# Engineering a nanobody against a four helix bundle protein

The target is a four helix bundle protein from a Kofleriaceae bacterium.

Target sequence: MFHAQTIAHEFVAAVRPVIAAVKPQDGNLADQLKRASTSASLNLAEGNRRAGRDRVARFRIASGECGEAVDALRLAVGFGYVADGAIADALGLGDRLGAMLWRLTHPRP

Starting nanobody, numbered sequentially along the chain: EVQLQASGGGFVQPGGSLRLSCAASGATSGSDFQGWFRQAPGKEREFVSAISVVNDSIHYYADSVKGRFTISRDNSKNTVYLQMNSLRAEDTATYYCAWFRLRGRAGVPIYWGQGTQVTVSS

Predicted starting complex, target first:
Amino acid sequence: MFHAQTIAHEFVAAVRPVIAAVKPQDGNLADQLKRASTSASLNLAEGNRRAGRDRVARFRIASGECGEAVDALRLAVGFGYVADGAIADALGLGDRLGAMLWRLTHPRP
Amino acid sequence: EVQLQASGGGFVQPGGSLRLSCAASGATSGSDFQGWFRQAPGKEREFVSAISVVNDSIHYYADSVKGRFTISRDNSKNTVYLQMNSLRAEDTATYYCAWFRLRGRAGVPIYWGQGTQVTVSS
Repeated sequence: MFHAQTIAHEFVAAVRPVIAAVKPQDGNLADQLKRASTSASLNLAEGNRRAGRDRVARFRIASGECGEAVDALRLAVGFGYVADGAIADALGLGDRLGAMLWRLTHPRP
Repeated sequence: EVQLQASGGGFVQPGGSLRLSCAASGATSGSDFQGWFRQAPGKEREFVSAISVVNDSIHYYADSVKGRFTISRDNSKNTVYLQMNSLRAEDTATYYCAWFRLRGRAGVPIYWGQGTQVTVSS
């Protein structure tokens, strides 16, 4: 399999302990983390099965969801629910996934 | 540099209401949040609520205040409000307006205003 889907699966796995830490304190932010990270992975998978404009459209959705998940991770730190270290792995994977999704939506000549 | 002016604190009986306001001035930009933390004596400062400065449909509440407190923003000014209803003794604290920036990996910089005292007692 191409590296992007592997990174997406690793990202979802890395977000899970953050969701667990946030949930007792803020159920809505925990739900947002889960929905956005899962949706990024699922839309990437769907884009891999499509062609043409529909393929790029799916990758664009995945990119937005990845960004939303990364923002929610940073909010978890900003609101004081978790320490910086608790999101480090997930944040690194989210940044990598975002970069891959950017390439998939902005082909070079 | 962001400067924050909080007001609206006071004394109220249990079950009562208060409305806090926080006006921001100075250099503001980007994907920031404005919100409220509180600190009771002998406790750590804790998050209460926040709202996006660019999209006021994006807002958050700590579970302890959800359903009782409402955050809102004045679109014409950098001012947020916290409507606090059904107040309880446990809500007694110094309330701090805060401004957060979400960019960078070195943490989330927070700019603090002066505190305003909220006291809920019979």

All structures and binding outcomes here are computed predictions, not laboratory measurements.

## Mutant 1: R to F at position 103

Changing R to F at position 103 produces much weaker predicted binding than that of the starting design, our initial reference. In the binder's CDR3 loop, R103 forms a salt bridge with D71 on a target helix. Phenylalanine has no charge to pair with that carboxylate, which may explain the loss, although the mutant cannot be placed reliably on the target. The change is discarded.

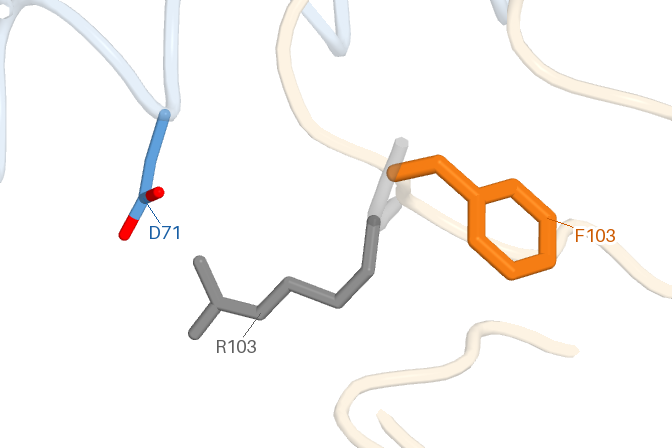
R to F at position 103 beside target D71, with the old side chain gray, the new one orange and the target's residues blue. Dashes in these pictures mark polar contacts in a single prediction; the discussion ignores those that don't recur across predictions.

## Mutant 2: F to D at position 33 and I to Y at position 110

For binding, F to D at position 33 with I to Y at position 110 is predicted to be highly detrimental. In the reference, F33 of CDR1 rests against target L75, while I110 of CDR3 only grazes target G78. The mutant has no dependable bound structure. A carboxylate beside a leucine is plausibly costly, but the bulkier tyrosine could also be responsible. Neither change is kept.

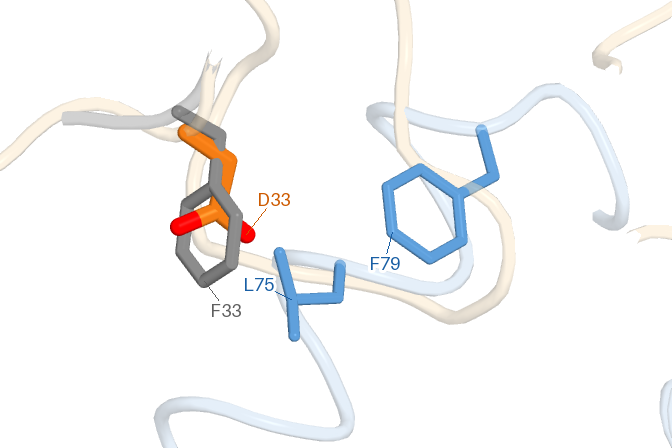
F to D at position 33 near target L75 and F79, with the mutant overlaid on the reference pose.

## Mutant 3: A to I at position 106 and G to D at position 107

With A to I at position 106 and G to D at position 107, predicted affinity drops sharply. Both lie in CDR3, where A106 has no consistent target contact and G107 brushes target D84. An aspartate might repel D84, or either larger side chain might reshape the loop. With the mutant's placement uncertain, these possibilities cannot be separated. The reference stands.

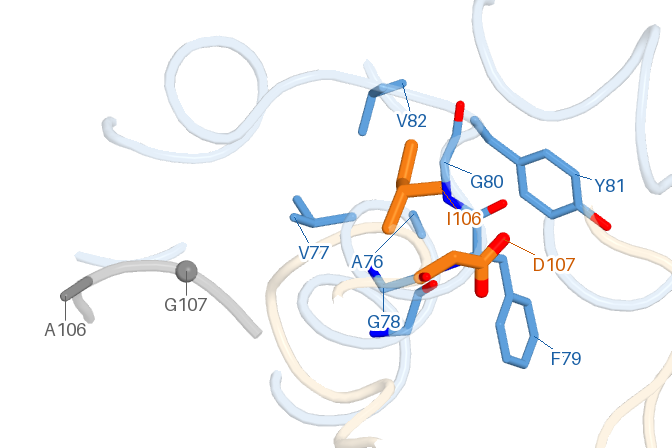
A to I at position 106 and G to D at position 107, overlaid on the reference pose, with target residues L75 through V82.

## Mutant 4: L to F at position 102

The prediction marks L to F at position 102 as affinity-reducing. Like the leucine, the new CDR3 ring lies against target R74 and L75. Elsewhere, however, binder R103 loses its salt bridge to target D71, and binder V108 loses its packing against target V77. The ring appears to fit at its neighbors' expense, so leucine stays.

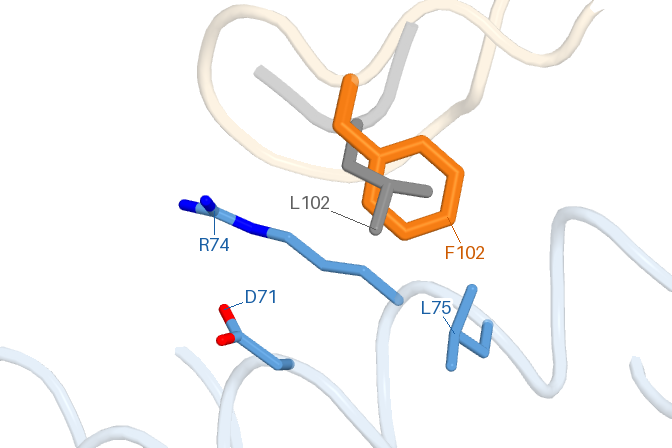
L to F at position 102 with target D71, R74 and L75.

## Mutant 5: F to W at position 33

After F to W at position 33, the nanobody is predicted to bind more tightly. Tryptophan keeps the CDR1 contact with target L75, and its broader ring may cover this hydrophobic spot more fully. The gain comes even though binder Y60 loses a hydrogen bond to target Q32. This mutant becomes the reference.

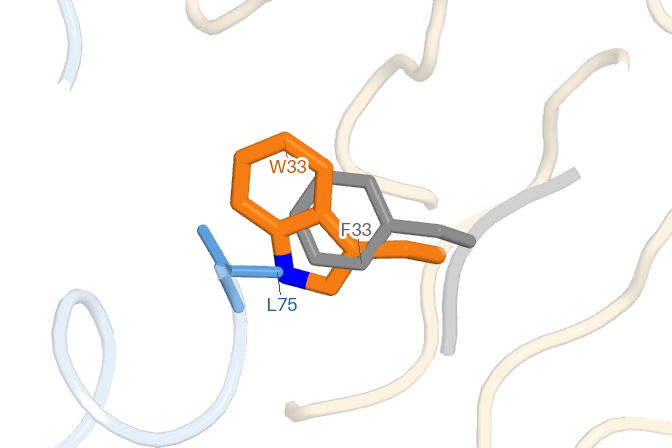
F to W at position 33 beside target L75.

## Mutant 6: V to Y at position 108

What V to Y at position 108 produces is far weaker modelled binding. In the new reference, V108 of CDR3 nestles against target R74, V77 and G78. No credible complex emerges for the mutant, but tyrosine may simply be too long for a site so close to the helix. Valine is retained.

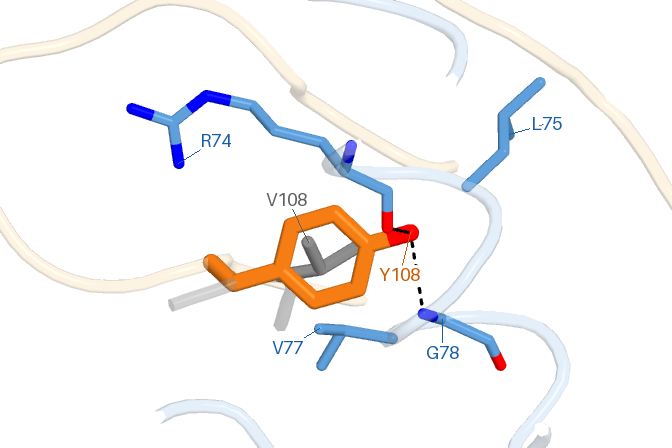
V to Y at position 108 with target R74, L75, V77 and G78.

## Mutant 7: F to T at position 100 and R to H at position 103

Combining F to T at position 100 with R to H at position 103 is strongly detrimental to predicted binding. In CDR3, F100 contacts target G78 and F79, while R103 in this reference only skims target R74. Threonine offers less nonpolar surface, and histidine is shorter than arginine and mostly uncharged. Either could matter, and the mutant's binding mode is unresolved. Both are dropped.

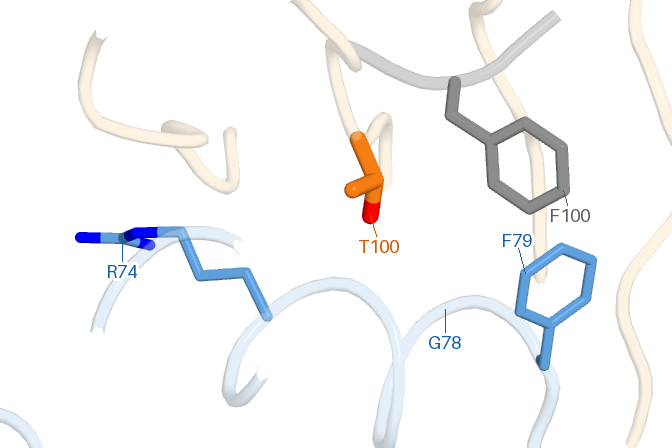
F to T at position 100 with target R74, G78 and F79.

## Mutant 8: G to D at position 104 and I to F at position 110

With G to D at position 104 and I to F at position 110, computed affinity falls steeply. In the reference CDR3, G104 lightly touches target R74, and I110 now sits against target G78. Aspartate might seem a natural partner for R74, yet the mutant finds no convincing orientation. The loop may need glycine's flexibility, or the ring may crowd the helix. The reference is unchanged.

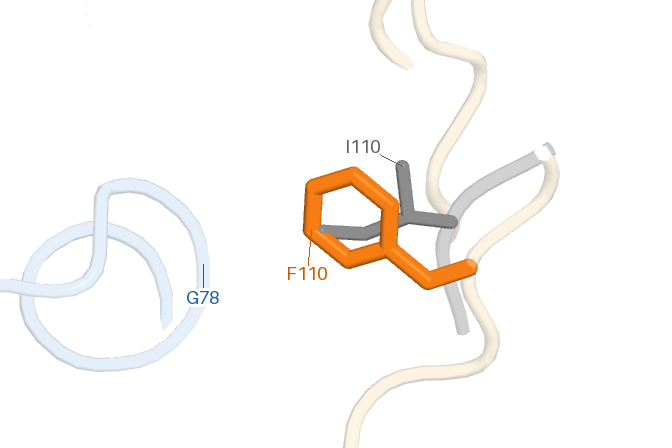
I to F at position 110 beside target G78.

## Mutant 9: A to G at position 50 and R to G at position 103

Together, A to G at position 50 and R to G at position 103 are predicted to be strongly affinity-reducing. A50 of CDR2 meets target F79, whereas binder R103 has only marginal contact with target R74. The glycines remove a methyl group from the hydrophobic contact and a charge from CDR3, and may loosen the backbone. The mutant's contacts are too uncertain to show which matters, and it is set aside.

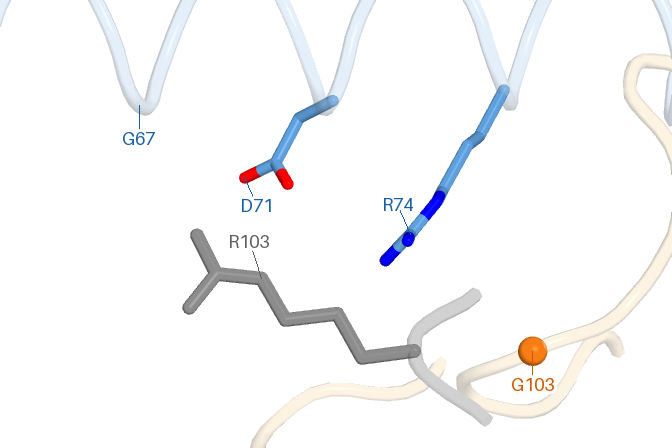
R to G at position 103, overlaid on the reference pose, with target G67, D71 and R74.

## Mutant 10: L to Y at position 102

After L to Y at position 102, the nanobody is expected to bind much more loosely. L102 fits against target D71, R74 and L75, while the tyrosine mutant cannot be positioned with confidence. Since phenylalanine also fares poorly here, the site seems to suit a branched aliphatic side chain better than a large, flat ring. Leucine again stays.

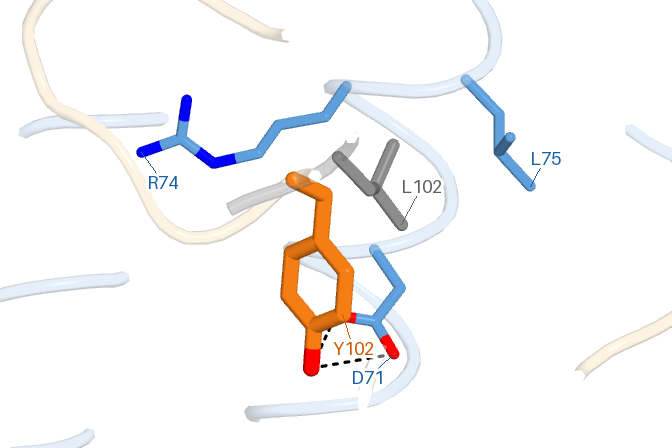
L to Y at position 102 with target D71, R74 and L75.

## Mutant 11: G to N at position 104

Changing G to N at position 104 yields far weaker predicted binding. The glycine's glancing contact with target R74 does not explain so large an effect, and the mutant gives no trustworthy complex. Glycine may permit a CDR3 turn that other residues strain, which would also fit the aspartate in mutant 8. The change is rejected.

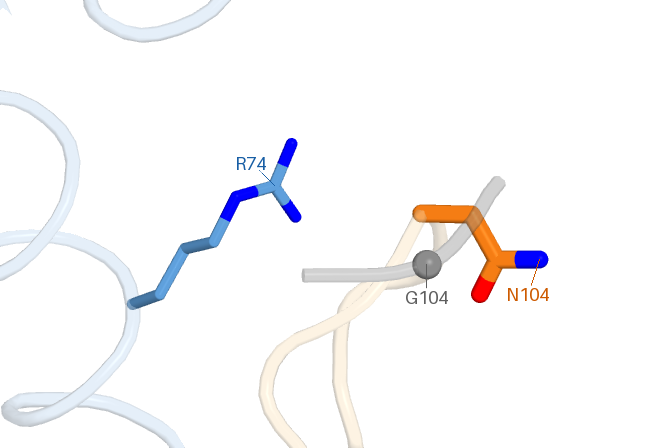
G to N at position 104 beside target R74.

## Mutant 12: S to N at position 31 and F to I at position 100

For predicted binding, S to N at position 31 with F to I at position 100 is beneficial. In CDR1, S31 has no regular target contact, while N31 just reaches target D71. In CDR3, I100 lies against target G78 and F79 as the phenylalanine does, so that contact needs no aromatic ring. Isoleucine may fit the helix more snugly, but neither change can take the credit alone. Both join W33 in the new reference.

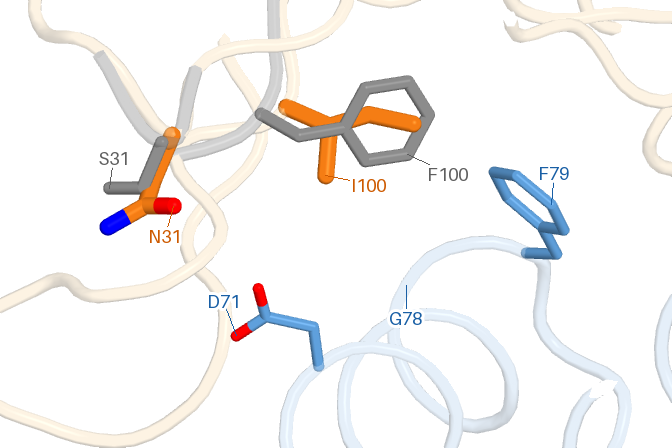
S to N at position 31 and F to I at position 100 with target D71, G78 and F79.

## Mutant 13: V to A at position 108

With V to A at position 108, predicted affinity goes down greatly. Valine presses against target R74, V77 and G78, whereas alanine merely grazes R74 and G78. Binder G104 gains a backbone hydrogen bond to target R74, but the salt bridge from binder R103 to target D71, present in this reference, is lost. Taken with mutant 6, this suggests a narrow size preference at position 108. Valine remains.

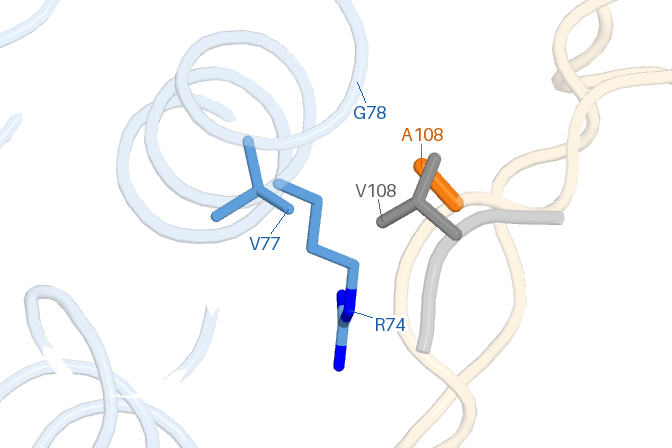
V to A at position 108 with target R74, V77 and G78.

## Mutant 14: D to T at position 56

The prediction classes D to T at position 56 as roughly affinity-neutral. Neither residue at this CDR2 position makes lasting contact with the target. Binder Y60 loses its packing against target L75, apparently at little net cost. The reference keeps D56.

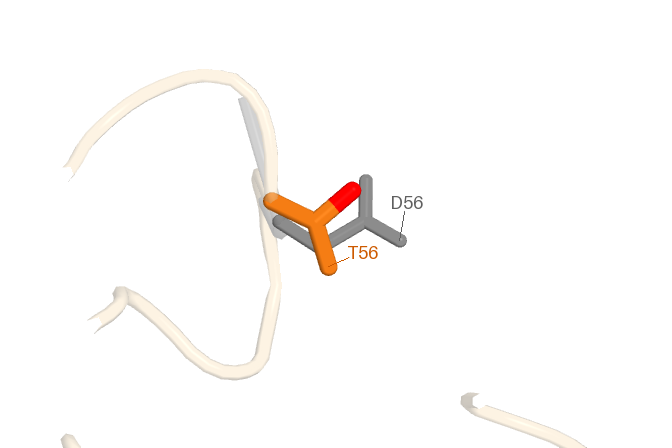
D to T at position 56, with no target residue near enough to draw.

## Mutant 15: N to F at position 31

After N to F at position 31, the nanobody is expected to bind about as before. The faint contact with target D71 disappears, and phenylalanine finds no steady partner. This tolerance hints that position 100 matters more in mutant 12, without proving it. N31 is retained.

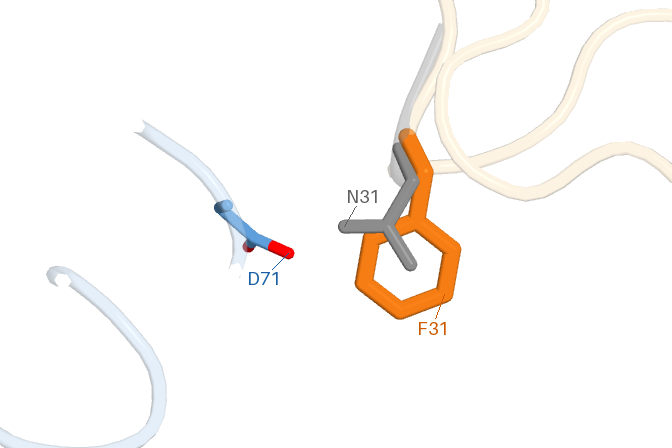
N to F at position 31 with target D71.

## Mutant 16: I to V at position 100

What I to V at position 100 produces is weaker predicted binding. Isoleucine reaches both G78 and F79 of the target, while valine, one carbon smaller, only brushes G78. The lost reach to F79 probably accounts for the decline, and isoleucine stays.

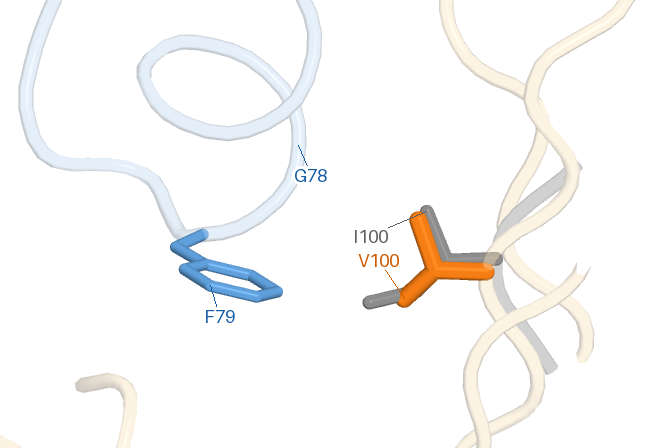
I to V at position 100 with target G78 and F79.

## The resulting design

The best design is mutant 12, which carries S to N at position 31, F to W at position 33 and F to I at position 100. Its predicted binding is far better than that of the starting nanobody, and its interface is modelled with moderate confidence.

Final sequence: EVQLQASGGGFVQPGGSLRLSCAASGATSGNDWQGWFRQAPGKEREFVSAISVVNDSIHYYADSVKGRFTISRDNSKNTVYLQMNSLRAEDTATYYCAWIRLRGRAGVPIYWGQGTQVTVSS

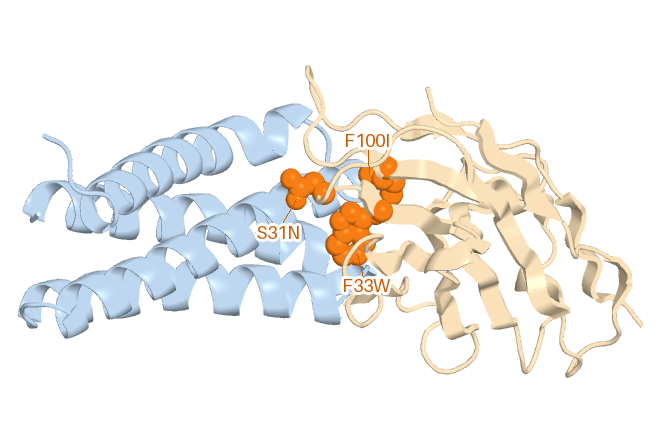
The whole final complex, with the target pale blue, the binder pale orange and the side chains that differ from the start as orange spheres.

## What this target wants from a binder

The predictions favor close hydrophobic cover of the target helix around L75, G78 and F79. Binder W33 spans target L75 and F79, and tryptophan is preferred to phenylalanine there. At binder position 100, isoleucine reaches F79 where valine falls short. Binder F37, F47, A50 and Y60 also surround F79, with F47 extending to target Y81 and Y60 to target N28, L29 and L75. Binder D63 hydrogen bonds to the target backbone at Q25 and G27. None of these five is changed alone, so their preferences remain open.

In CDR3, the predictions favor leucine at 102 and valine at 108 against the helix, arginine at 103 to pair with target D71, and glycine at 104, probably for loop shape. They disfavor phenylalanine or tyrosine at 102, phenylalanine at 103, asparagine at 104, and both alanine and tyrosine at 108. Aspartate at 33, 104 or 107 and aromatic rings at 110 deserve caution, though they appear only in paired changes. Binder positions 31 and 56, which make little or no target contact, tolerate the substitutions tried.